Q: The target is a protein from Azospirillaceae, annotated as a predicted transcriptional regulator, or possibly one domain of it. Its sequence is: MNDSTTDNHNPSDLGDLEREIMDLVWRRGPVNADAVREMLSRPLKESTVRTVLKRLEEKGYLTHDVEGRTFIYRAAQGRDRVAARAVKRIVDWFCGGSAEDVVVGMVETDMLTPEQLQALAEKIEQARKRGK

The starting design is a 76-residue minibinder: MPLSVEERFIRTLRRVIRRHGLRRGDKERFLSSDILYEQMDEFFDEVDDDGLSEEADEAFYELMMRLIDRVFAELQ

Predicted structure:
């Protein structure tokens, strides 16, 4: 029953500030709180930023190392993995576990163009060659 | 006489609660929204010289969560 940490929250559990910070960490790699504060779109106190980072770590999105007296945060989950989990949750809840039905539905409702589908197929083929 | 750190946190929290019209049943909404961070930032601005350390902020975080629980339990 217990999966050790609660890292199974979907992206809908993140507020706007939390999403902004995760985007920064995914793009920039390991950062301390002051670097995050400097990159944010609005001014916040450094202790506020540390609070957000702590909560993101509690939610399983971040981990940290200690360098001297400073925490250095990094993503515990990659953007692609977090996105894949969110999509899988949608597939499981609304589509009976059929990812194929989701993709077909997106094409049928014009959410995916034929060009986008072709590009996706090419990326999948590349990934299969690397993983194989 | 200056208020204690806890009294300042509670004052700021009650102000934000009033600003947003939050009631006892709204604790989870408060905790899952940017309102929490608005409150934290107001508090840190009031007490702050931006001098808290990683260690101090981490220790204070658990106290902050307990104070939030207490204040919401006292609301109507």
């Amino acid at each position: 029953m217990n999966d050790s940490t609660t890292d199974n929250h979907n992206p809908s559990d993140l507020g706007d500030l939390e999403r902004e910070i995760m985007d920064l960490v995914w793009r920039r790699g390991p950062v301390n709180a002051d670097a995050v504060r400097e990159m944010l779109s609005r001014p916040l106190k450094e202790s506020t930023v540390r609070t957000v980072l702590k909560r993101l770590e509690e939610k399983g999105y971040l981990t940290h190392d200690v360098e001297g007296r400073t925490f250095i945060y990094r993503a515990a989950q990659g953007r692609d993995r977090v996105a894949a989990r969110a999509v899988k949750r949608i597939v499981d809840w609304f589509c009976g576990g059929s990812a194929e039905d989701v993709v077909v539905g997106m094409v049928e409702t014009d959410m995916l163009t034929p060009e986008q589908l072709q590009a996706l197929a090419e990326k999948i083929e590349q990934a299969r060659k690397r993983g194989k | 006489m200056p208020l204690s750190v806890e009294e300042r946190f509670i004052r700021t929290l009650r102000r934000v609660i009033r600003r947003h019209g939050l009631r006892r049943g709204d604790k989870e909404r408060f905790l899952s929204s940017d309102i929490l961070y608005e409150q934290m930032d107001e508090f840190f601005d009031e007490v702050d010289d931006d001098g808290l350390s990683e260690e101090a902020d981490e220790a204070f975080y658990e106290l902050m969560m307990r104070l939030i629980d207490r204040v919401f339990a006292e609301l109507q």

Where do they meet?

A: Every structure and outcome here is computed, and none rests on a binding measurement. The binder lies mainly against the target helix bearing S47, T48, R50, T51, K54 and R55, and also reaches target L17, E18, L44, K45 and F71. The site mixes positive charges, small hydroxyl groups and hydrophobic patches. Binder helix 3 contributes Y37, M40, D41 and F44, and helix 4 contributes E54, D57, E58 and Y61.

Q: Each step makes replacements in the binder and is compared with the incumbent, the best design so far. What does D57E do?

A: Predicted affinity increases, and this becomes the incumbent. Glutamate in helix 4 keeps the aspartate's hydrogen bond to target S47 and salt bridge with R50. Its extra reach may suit them better, but contacts also shift elsewhere, so the cause is uncertain.

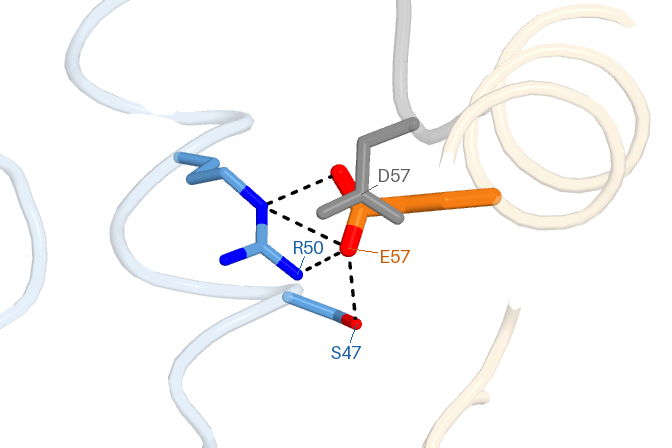
D57E beside target S47 and R50, with the old side chain gray, the new one orange and target residues blue. Each close-up shows one of several predicted models, with close polar atoms joined by dashes; the discussion ignores those that don't recur across predictions.

Q: What about Y37K with F44N?

A: Computed binding goes down sharply. Binder Y37 lies against target L17, E18, V52 and R55, hydrogen bonding to E18 and R55, whereas lysine touches only target L44. Asparagine trades the phenylalanine's packing on target S47 and T48 for a hydrogen bond to S47 and contact with K45. The binder shifts, plausibly because helix 3 loses both rings.

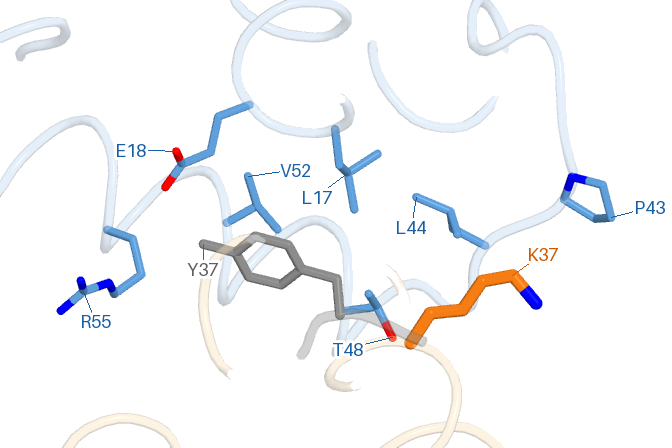
Y37K with target L17, E18, L44, V52 and R55.

Q: And M40V, E54K and E58D together?

A: This design is predicted to bind more tightly and takes over as incumbent. In helix 3, valine touches target T48 as well as the methionine's partner T51, a reasonable match for threonine methyl groups. In helix 4, the new lysine rests on target F71, where the incumbent's glutamate has no steady contact. The shorter D58 gives up a salt bridge with target K54 in this model, while binder D49 gains one with target K45. No single replacement can take the credit.

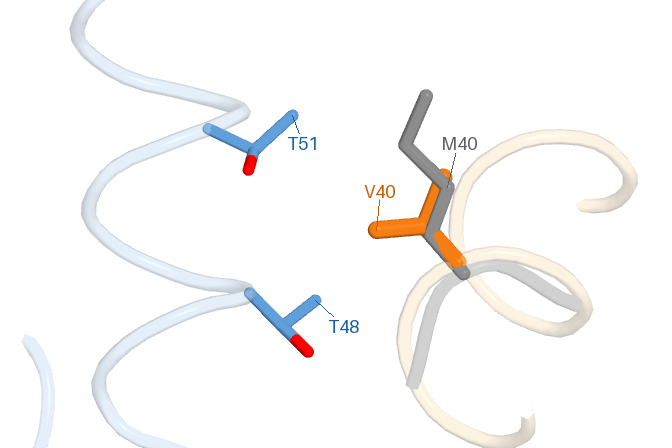
M40V with target T48 and T51.

Q: How do P2G, S32R and D45E fare?

A: The result is expected to be a weaker binder. Binder S32, in helix 2, hydrogen bonds to target K59 and the backbone of D13 and G15; arginine exchanges all that for a salt bridge with target D7. Binder E45 still touches target K45 but lacks the aspartate's salt bridge. Either loss could matter, while position 2 has no steady contact before or after.

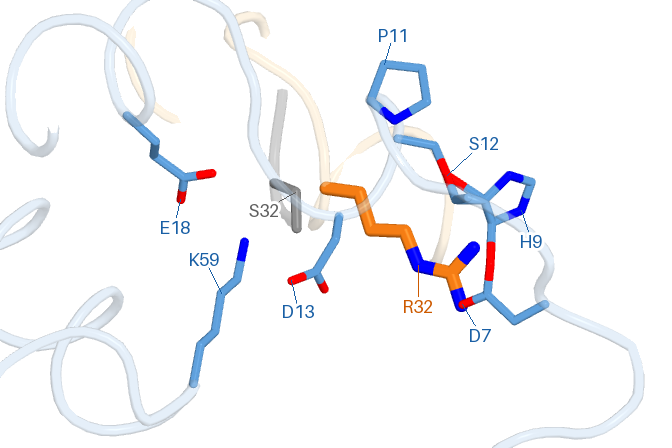
S32R with target D7, D13 and K59 among the nearby residues.

Q: What happens with L36N, Y37M and K54R?

A: Predicted affinity decreases greatly. Methionine keeps the tyrosine's contact with target L17 and V52 but loses E18 and R55, having no hydroxyl to offer. Asparagine adds a hydrogen bond to target R55, which leucine only grazes. The new arginine leaves target F71 and sits near R50, like charge against like. Both the missing ring and the repulsion are plausible costs.

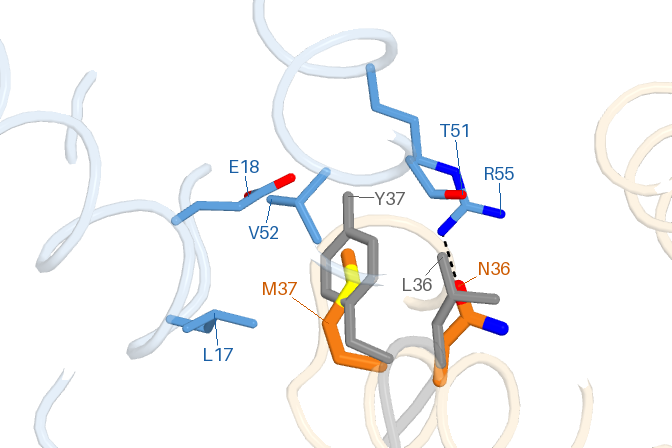
Y37M and L36N with target L17, E18, T51, V52 and R55.

Q: Suppose Y37M comes with L31S?

A: Computed binding falls steeply, and no reliable placement of the binder emerges, so new contacts cannot be described. In the incumbent, both L31 and Y37 lie against target R55. Losing the tyrosine is the common thread with the earlier large drops, though it never changes alone.

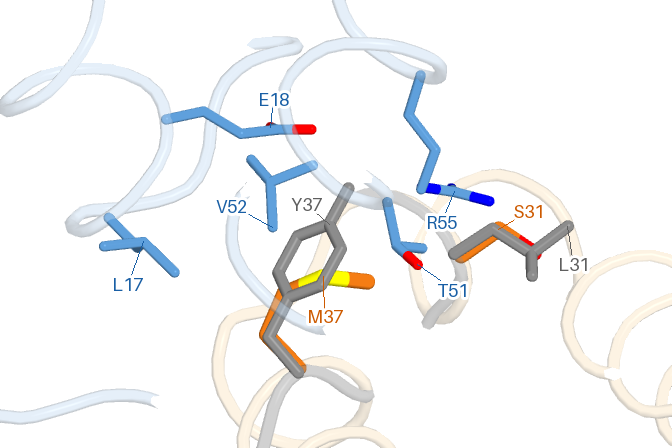
Y37M and L31S with target L17, E18, T51, V52 and R55.

Q: What comes of L36Y, D41P and K54M?

A: The design is predicted to bind more weakly. Binder D41 hydrogen bonds to target T48 and the backbone of K45. Proline merely touches K45, and may also strain helix 3. The new tyrosine's contact with target T51 and the methionine's with R69 and F71 apparently do not compensate.

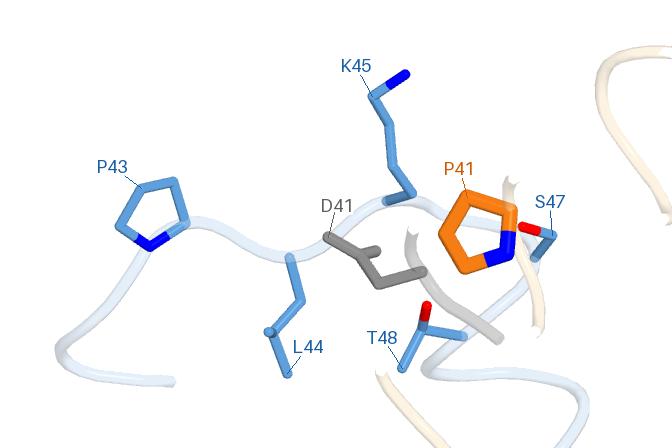
D41P with target L44, K45, S47 and T48.

Q: And D41E, D45Q and Y61W?

A: Computed binding goes down. E41 retains the aspartate's hydrogen bonds, but neutral Q45 cannot form a salt bridge with target K45. Tryptophan in helix 4 stays on target T51 and R55 while losing the tyrosine's hydrogen bonds to target R55 and E58. This step cannot separate those effects.

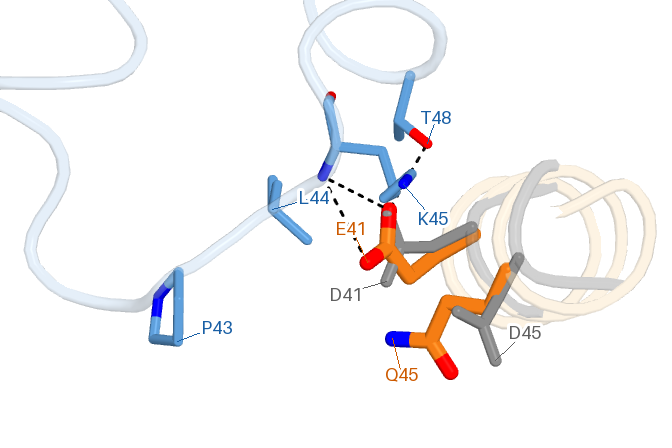
D41E and D45Q with target P43, L44, K45 and T48.

Q: What about D49L, K54R and Y61K?

A: A much weaker binder is expected, and its position on the target is too uncertain to read. The replacements remove a loop aspartate that engages target K45 and S47, and swap the ring beside target K54 and R55 for a positive charge. Repulsion is a possible explanation.

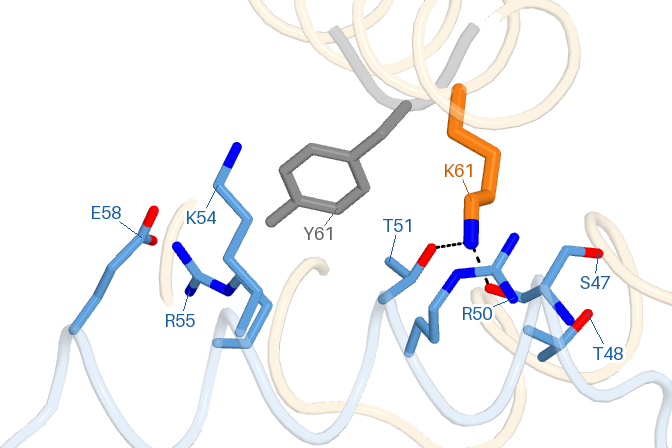
Y61K with target R50, T51, K54, R55 and E58.

Q: And if D49L and K54R come with L31A?

A: Predicted affinity is about the same, so the incumbent stays. L49 loses the salt bridge to target K45 and the hydrogen bonds to S47, though binder E38 gains a salt bridge with target R42. Arginine remains on target F71, and alanine keeps the leucine's backbone hydrogen bond to target R55. Since the shared pair is tolerated here, Y61K becomes the main suspect in the previous step.

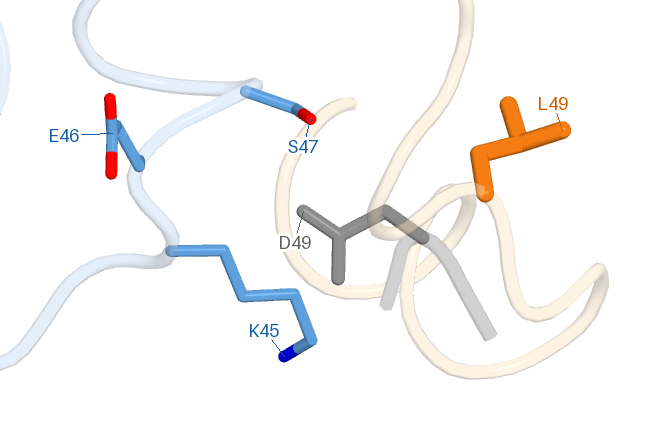
D49L with target K45, E46 and S47.

Q: What does L52F do alone?

A: Computed binding hardly moves. This loop leucine only brushes target S47, and phenylalanine finds no steady partner, so the added bulk seems to go unused.

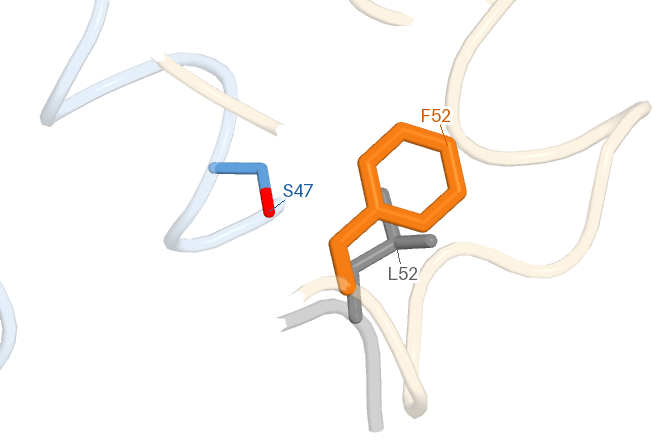
L52F with target S47.

Q: And D49T alone?

A: Predicted affinity decreases. Threonine keeps a hydrogen bond to target S47 but loses the salt bridge with K45, and binder S32 loses its hydrogen bonds too. Because leucine is tolerated here in combination, the missing charge is at most a partial explanation.

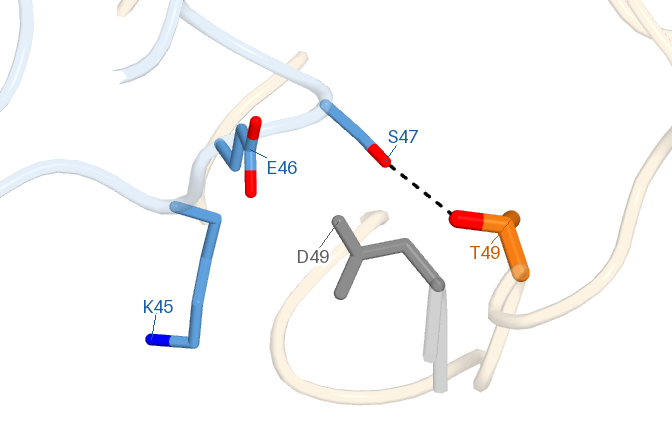
D49T with target K45, E46 and S47.

Q: How does E62S fare?

A: It is predicted to bind about as tightly as the incumbent. The helix 4 glutamate scarcely reaches target K54 and serine makes no steady contact, so there seems little to lose.

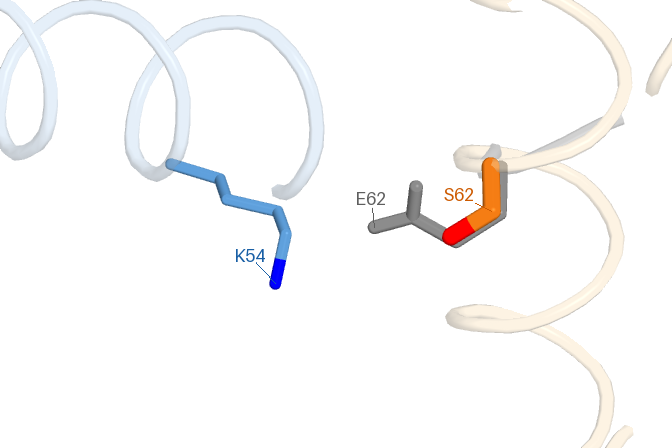
E62S with target K54.

Q: What about Y61V?

A: Computed binding is essentially unchanged. Valine keeps contact with target T51 but drops the tyrosine's contacts with target K54, R55 and E58, while binder M65 now meets R55. Those hydrogen bonds appear dispensable. The earlier designs with lysine or tryptophan here may therefore suffer from what is added, or from their other replacements.

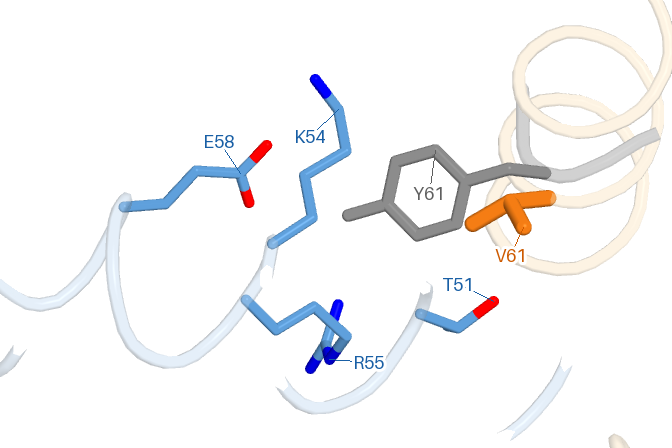
Y61V with target T51, K54, R55 and E58.

Q: And V5I?

A: Predicted affinity stays level. Neither side chain at this helix 1 position has a steady contact with the target.

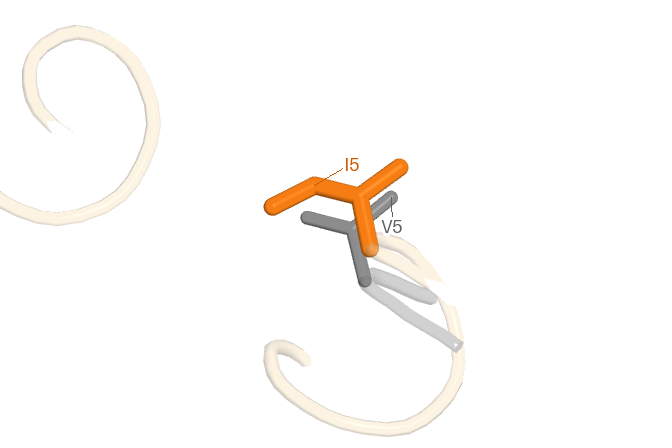
V5I, with no target residue close enough to be drawn.

Q: What does D41E do by itself?

A: It is expected to be a far weaker binder. Glutamate keeps the hydrogen bonds to target T48 and the K45 backbone, so local contacts do not explain the drop. Perhaps the longer chain nudges the binder out of register, since binder S32 loses hydrogen bonds to target D13 and K59. The same lengthening that helps at position 57 is costly here.

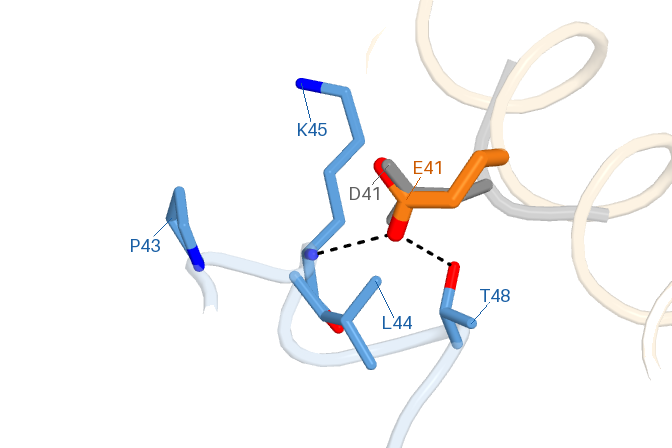
D41E with target P43, L44, K45 and T48.

Q: And D41E alongside R29E and V40N?

A: Computed binding again goes down sharply. Polar asparagine makes only glancing contact with target T48 and T51, where valine packs, and position 29 has no steady partner either way. E41 keeps its hydrogen bonds, but it causes a large drop alone, so the other replacements cannot be judged.

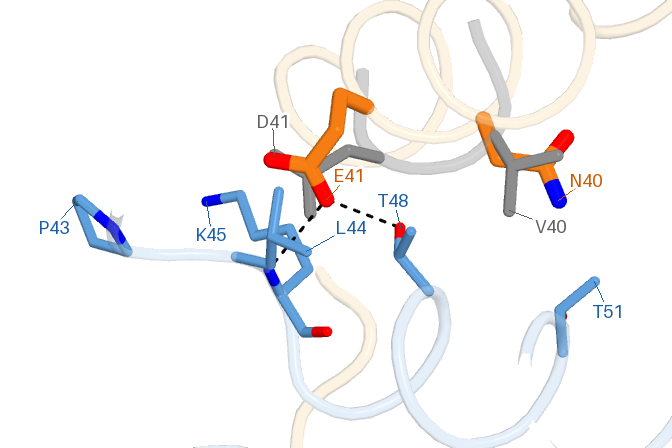
D41E and V40N with target L44, K45, T48 and T51.

Q: What happens with L36F and F44Y?

A: Predicted affinity increases, making this the incumbent. Phenylalanine at 36 lies against target R55, which leucine hardly reaches, and aromatic rings generally pair well with arginine. Y44 keeps its predecessor's packing on target K45 and S47, with no new hydrogen bond. The added contact is a plausible cause, but neither replacement is tested alone.

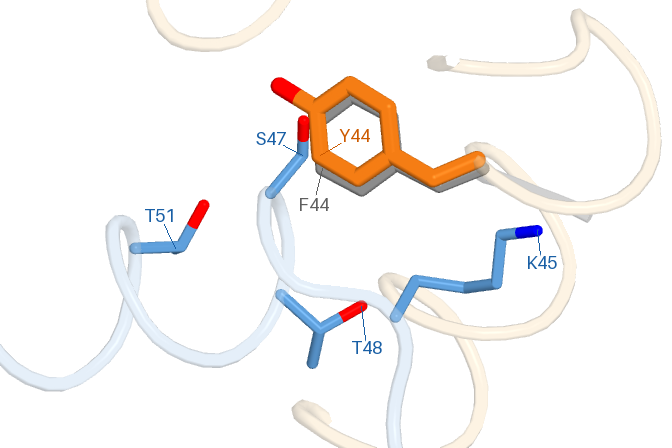
F44Y with target K45, S47, T48 and T51.

Q: And G25A?

A: Computed binding shows no real change, and the replacement is not kept. The helix 2 glycine just grazes target T5, and alanine has no steady contact.

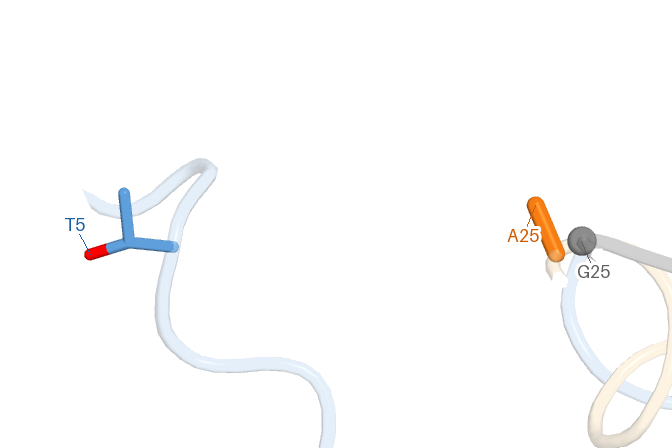
G25A with target T5.

Q: Which design is best overall?

A: The one carrying L36F, M40V, F44Y, E54K, D57E and E58D. It is predicted to bind much more tightly than the start, with a confidently modelled interface: MPLSVEERFIRTLRRVIRRHGLRRGDKERFLSSDIFYEQVDEFYDEVDDDGLSKEAEDAFYELMMRLIDRVFAELQ

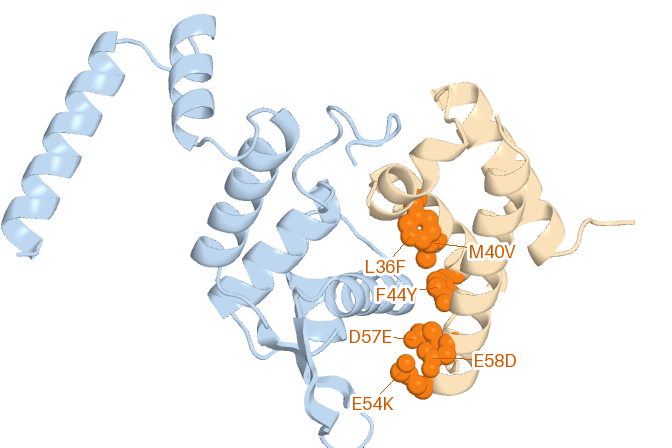
The final complex, with the target pale blue, the binder pale orange and side chains that differ from the start as orange spheres.

Q: So what does this target want from a binder?

A: The predictions favor a helix 3 that presents Y37 across target L17, E18, V52 and R55, and a short acid, D41, at target T48 and the K45 backbone. Around these, the best design has rings at 36 and 44 against target R55 and K45, and a compact hydrophobic V40 on target T48 and T51, though their support comes from combined replacements. In helix 4, E57 is favored over aspartate at target S47 and R50, and the binder's K54 rests on target F71.

Binder S32, D45 and D49 supply polar contacts that seem worth keeping, on less certain evidence. Position 61 accepts tyrosine or valine against target T51, and the replacements at 5, 25, 52 and 62 make little difference. The predictions argue against lengthening D41 and against D49T. More tentatively, they argue against replacing Y37, putting proline at 41, or placing a positive charge at 61 beside target K54 and R55.